# A minibinder against a Lamiales alpha/beta hydrolase fold-3 protein

The target, an alpha/beta hydrolase fold-3 domain-containing protein from Lamiales: MDAITWARKQAVFVKGADAWIKSVDFSRVFLLGSSTGGNIAYHAALRALDLNLSPIKIKGLIISQAYFGGVHRTESEIKLSEDAYVPLYVNDLLWTFALPKNANRDHVFSNPLMIGGSSYDLGRIKRLPRVILKGDDGDPLVDMEKLLVKLLKSNGVQVFSIFNEGGYHGIELANATAPQAQALYDAMKNFIKSTR

The starting design, a 78-residue minibinder: MRFDKLKELLRQVIRERAFGPGFLIIEFVNEEDEDFIIFTLRPKPFSSKESREEFIKEFDKELDEFFELLDEILEEEE

In the starting model, the binder's first strand paired with the target strand running through F30, L32 and S34. Its first helix lay against target I40, A44 and R47, and the loop between them reached target T36 and W95. The binder's second strand and second helix covered the target's N-terminal region.

All structures and binding changes here were computed by prediction, and none was measured. Each design was compared with the parent sequence, the best one up to that point. Swaps always refer to the binder.

## The paired strand and its neighbors

With E27M/P43I, the modelled interaction got stronger. Binder E27 had offered only backbone hydrogen bonding to target F30; methionine kept this and laid its side chain against target F30 and I192, a nonpolar patch that plausibly suits it. I43 brushed target T36 and I40, where proline had made no lasting contact. The gain could not be assigned to either swap, and both entered the parent sequence.

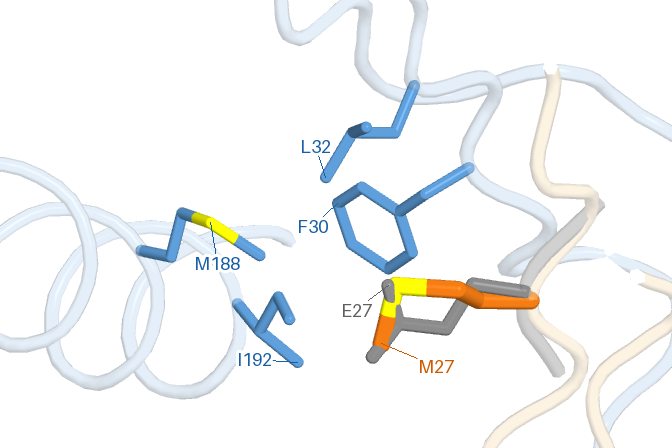
E27M near target F30, L32, M188 and I192, with the old side chain gray, the new one orange and target residues blue. The close-ups each come from a single predicted structure, whose polar contacts are dashed; the discussion ignores those that don't recur across predictions.

L24H/F28I/F36M/R42N ranked far lower. Binder L24 had rested on target I40 and A41, and F28 on target F26 and V29, whereas histidine and isoleucine made only glancing contacts. Positions 36 and 42 were peripheral before and after. Binder P21 also lost its backbone hydrogen bonds to target S35 and T36. Poorer hydrophobic packing along the strand was a likely cause, though the four swaps were not separated.

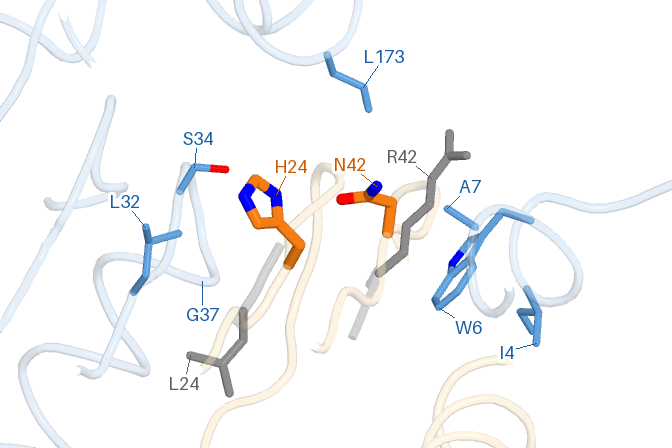
L24H and R42N, with target I4, W6, A7, L32, S34, G37 and L173.

Predicted affinity fell sharply for E16L/F28R. The complex could not be modelled reliably, so only the old contacts offered clues. Leucine could not replace binder E16's salt bridge to target R47, and arginine would bring a charge to where F28 had met the nonpolar target F26 and V29. Either could have been costly.

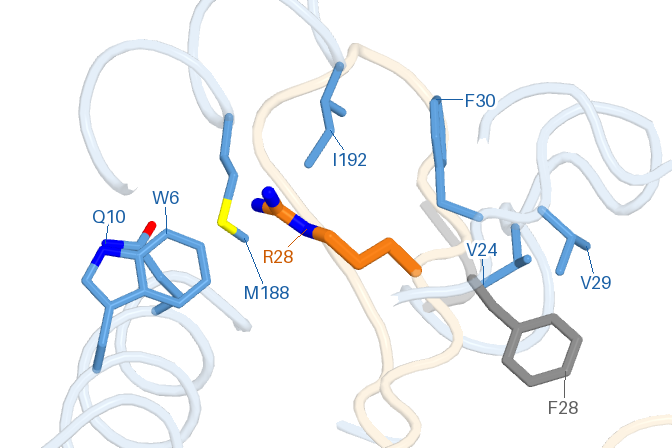
F28R laid onto the parent's pose, with target V24, V29, F30 and I192.

M27E/D35N left the modelled interface essentially unchanged and was not kept. The restored glutamate held the backbone pairing with target F30 and touched target L32 in place of the F30 and I192 patch. Binder N35 sat against target W20 as aspartate had. Methionine thus looked dispensable, pointing indirectly to P43I for the earlier gain, although D35N blurred the comparison.

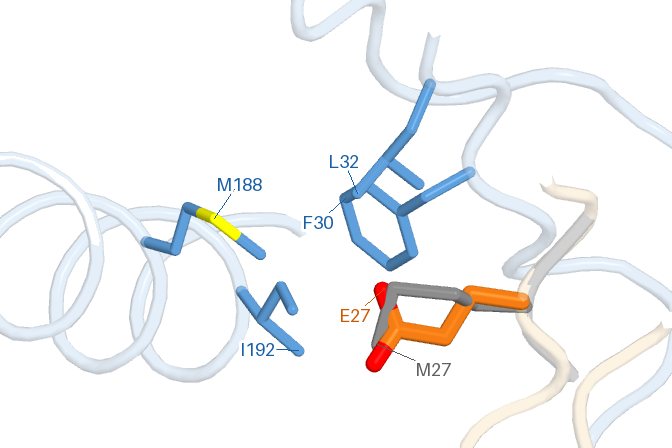
M27E beside target F30, L32, M188 and I192.

The modelled interface improved with F23L/V29D/I38F/E77Q. Binder V29 had leaned on target R28, F30 and I192; aspartate formed salt bridges with target R28 and R196 and added backbone hydrogen bonding to R28. Binder position 38 traded target A7 for the aromatic W6. L23 kept the backbone pairing with target S34 but lost phenylalanine's contact with target L173, and Q77 just grazed target I21. Charge complementarity was an attractive explanation, though unproven, and all four swaps joined the parent sequence.

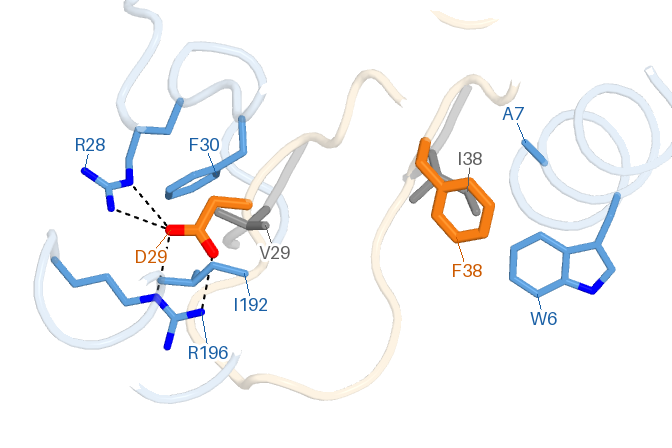
V29D and I38F, with target W6, A7, R28, F30, I192 and R196.

## The second strand and its surroundings

L24F/T40I ranked level with the parent sequence, which was retained. Binder F24 covered target I40 and A41 just as leucine had, suggesting room for either hydrophobic side chain. Binder position 40 shifted from target A3 to W6 and A7 without evident benefit.

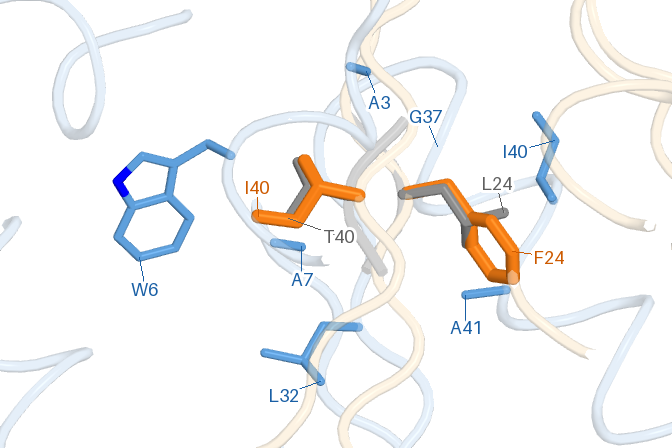
L24F and T40I, with target A3, W6, A7, I40 and A41.

L41I/I73T also made no appreciable difference to predicted affinity and was set aside. Binder L41 had only skimmed target I4, and isoleucine made no persistent contact. The smaller threonine gave up most of binder I73's contact with target A11 and I21, so that packing appeared to contribute little.

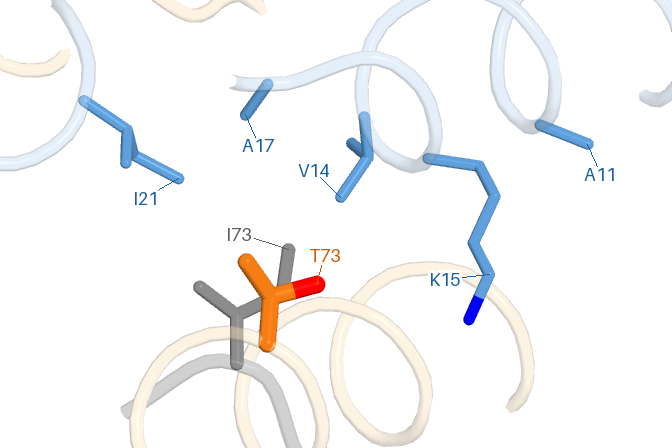
I73T near target A11, V14, K15 and I21.

L41Q/F46W was computed to be unfavorable. Glutamine lost the slight contact with target I4, as isoleucine had. Binder F46 had lain against target F97, but the larger tryptophan found no stable partner. Losing that aromatic contact may have mattered, although a polar residue at 41 could also have unsettled the binder.

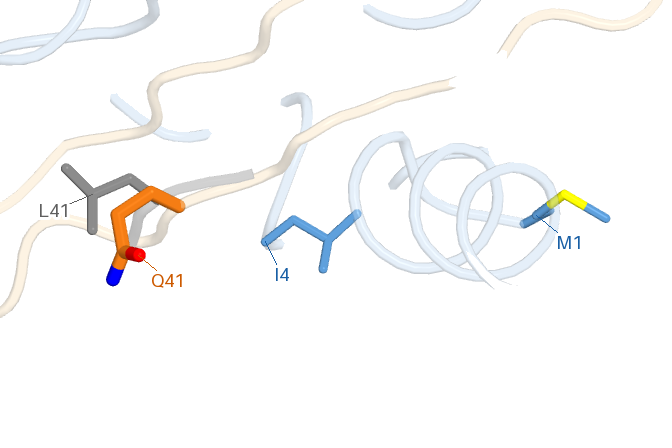
L41Q beside target M1 and I4.

For I26L/L41A, the modelled interaction held steady, and the parent sequence stayed. Binder L26 settled against target V29, where isoleucine had been in loose contact with target V29, F30 and L31. A41 had no regular target partner. Since alanine was tolerated, the preceding loss probably did not come from removing leucine's bulk.

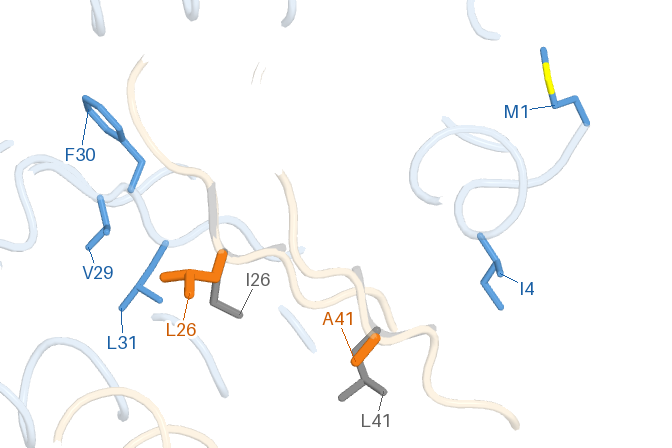
I26L and L41A, with target M1, I4, V29, F30 and L31.

## The helices and the loop at target T36

R11K/L23E was computed to be neutral and was not adopted. Neither arginine nor lysine at binder position 11 engaged the target consistently. Binder E23 preserved the main-chain pairing with target S34, as phenylalanine and leucine had, so this position seemed to work chiefly through its backbone.

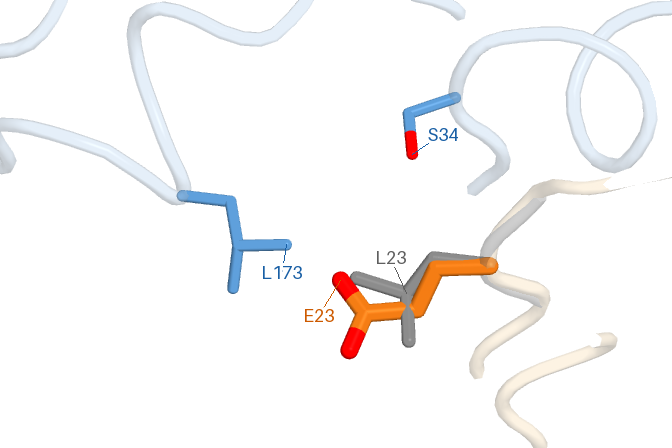
L23E next to target S34 and L173.

Predicted affinity decreased with Q12R/E62F. Binder Q12 had only fringed target R47; arginine pressed against it, bringing positive charges together, and binder V13 lost its contact with that residue. Binder position 62 moved from target I4 to A7 and shed its negative charge. Repulsion at target R47 was a reasonable suspect, but E62F may have shared the blame.

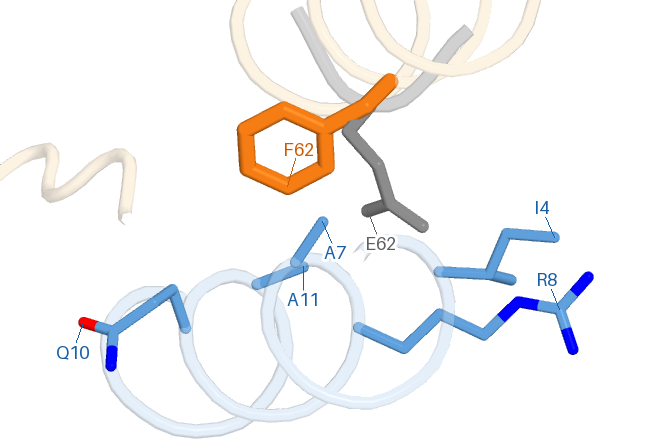
E62F among target I4, A7, R8, Q10 and A11.

The modelled interface deteriorated with R17Q/T40V. Binder R17 had hydrogen-bonded to target H43 and Y120 while lying against H43 and F109. Glutamine kept the packing but bonded to target N39 instead. Binder V40 retained target A3 and added A7. Because isoleucine had been tolerated at 40, R17Q was the likelier cause, even though it removed a like charge near target R47. The H43 bond had also vanished in neutral designs, so its loss alone was an insufficient explanation.

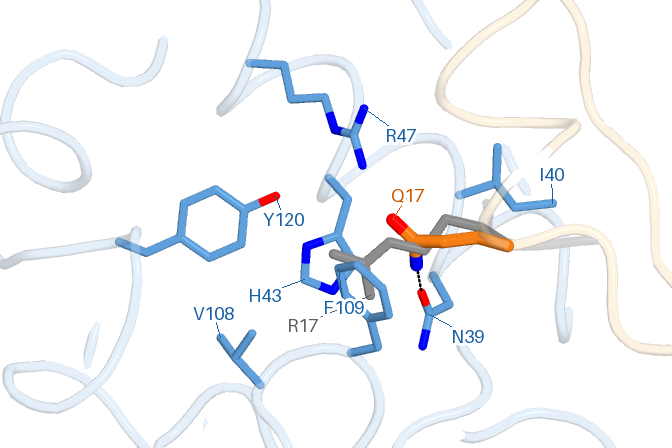
R17Q with target N39, H43, R47, F109 and Y120.

L6F/G22T/I25V/L70I gave a weaker modelled interaction. Binder F6 and V25 kept their predecessors' contacts with target I56 and L32, respectively, and I70 added target I21 to F26. Binder G22 had bonded to target T36 through its backbone; threonine made hydrogen bonds with target S34, T36 and G37. However, binder F19 lost target N39 and Y67, and P21 lost its bond to target S35. A side chain at 22 may have displaced the loop, although the other swaps could have contributed.

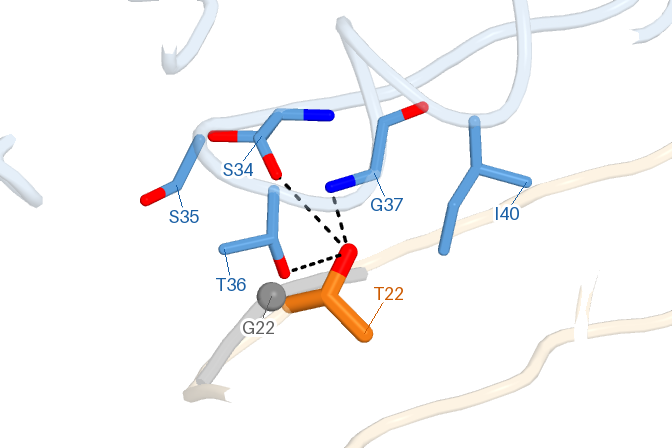
G22T beside target S34, S35, T36, G37 and I40.

F3Q/G20N was computed to be strongly unfavorable. Binder F3 had bridged target F26 and I56, while glutamine reached only I56. Binder N20 lost glycine's backbone hydrogen bond to target T36 and sat loosely by target T36 and L94. Lost aromatic packing, a turn that needed glycine's flexibility, or both could account for the drop.

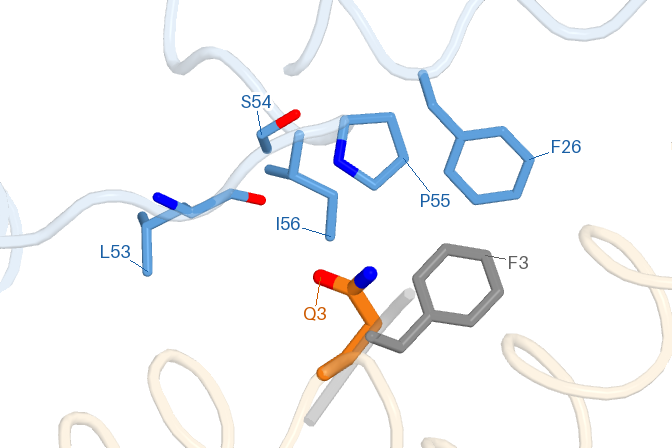
F3Q near target F26, L53, P55 and I56.

F19G/L74Y ranked lower. Binder F19 had nestled among target T36, N39, Y67, L94, W95 and A98, and glycine left only faint contacts there. Binder Y74 kept leucine's contact with target F26 and added target P55. Emptying a largely hydrophobic pocket was the more plausible cause, though neither swap was tried alone.

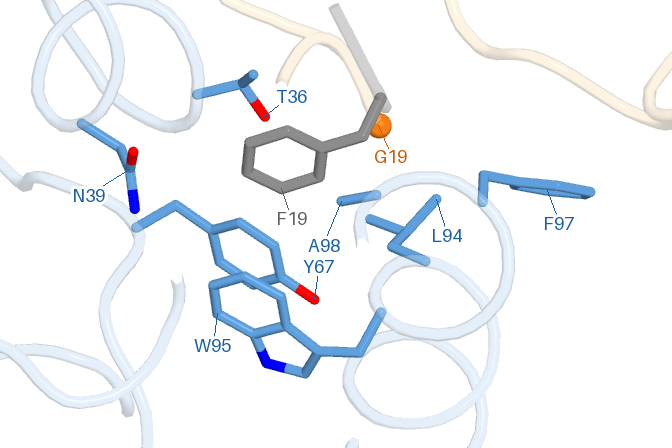
F19G with target T36, N39, Y67, L94, W95, F97 and A98.

With Q12E/F66W, predicted affinity stayed about the same, and the parent sequence was kept. Binder E12 formed a salt bridge with target R47, and W66 lay against target Q10, where phenylalanine had only brushed target A7. Meanwhile, binder E65 lost its salt bridge to target R8. These changes may have cancelled, or such contacts may simply have been worth little.

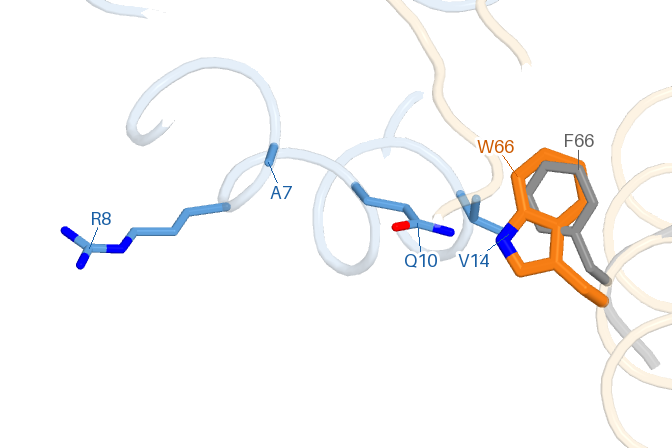
F66W beside target A7, R8, Q10 and V14.

## The interface as a whole

The best design combined E27M/P43I with F23L/V29D/I38F/E77Q. It ranked far higher than the start, and its interface was predicted with confidence.

Its sequence: MRFDKLKELLRQVIRERAFGPGLLIIMFDNEEDEDFIFFTLRIKPFSSKESREEFIKEFDKELDEFFELLDEILEEQE

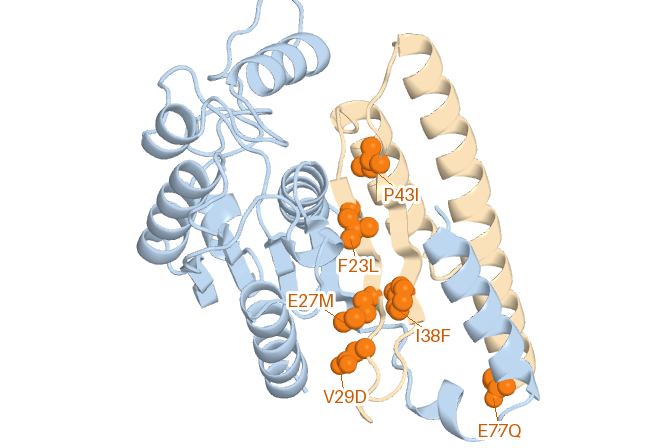
The final complex, with the target pale blue, the binder pale orange and side chains that differ from the start as orange spheres.

Because swaps always came in groups, the preferences at single positions remain inferences. The predictions favor a binder strand whose positions 23, 25 and 27 pair with the backbone of target S34, L32 and F30, with little demand on the side chain at 23 or 27. They favor leucine or phenylalanine at binder 24 over target I40 and A41, and phenylalanine at 28 against target F26 and V29. Beyond the strand, an aspartate at binder 29 appears well matched to target R28 and R196. Binder I43 and F38 also arrived with predicted gains and are worth retaining.

Around that strand, the models favor phenylalanines at binder 3 against target F26 and I56, at 19 in the pocket by target Y67 and W95, and at 46 against target F97. They favor glycines at binder 20 and 22 beside target T36, an acid at 16 facing target R47, and arginine at 17 reaching target H43 and Y120.

The changes to avoid, on these predictions, are polar replacements at the hydrophobic anchors, side chains on the loop glycines and further positive charge facing target R47. Extra contacts from binder 40 and 66 to the target's N-terminal helix brought no computed advantage.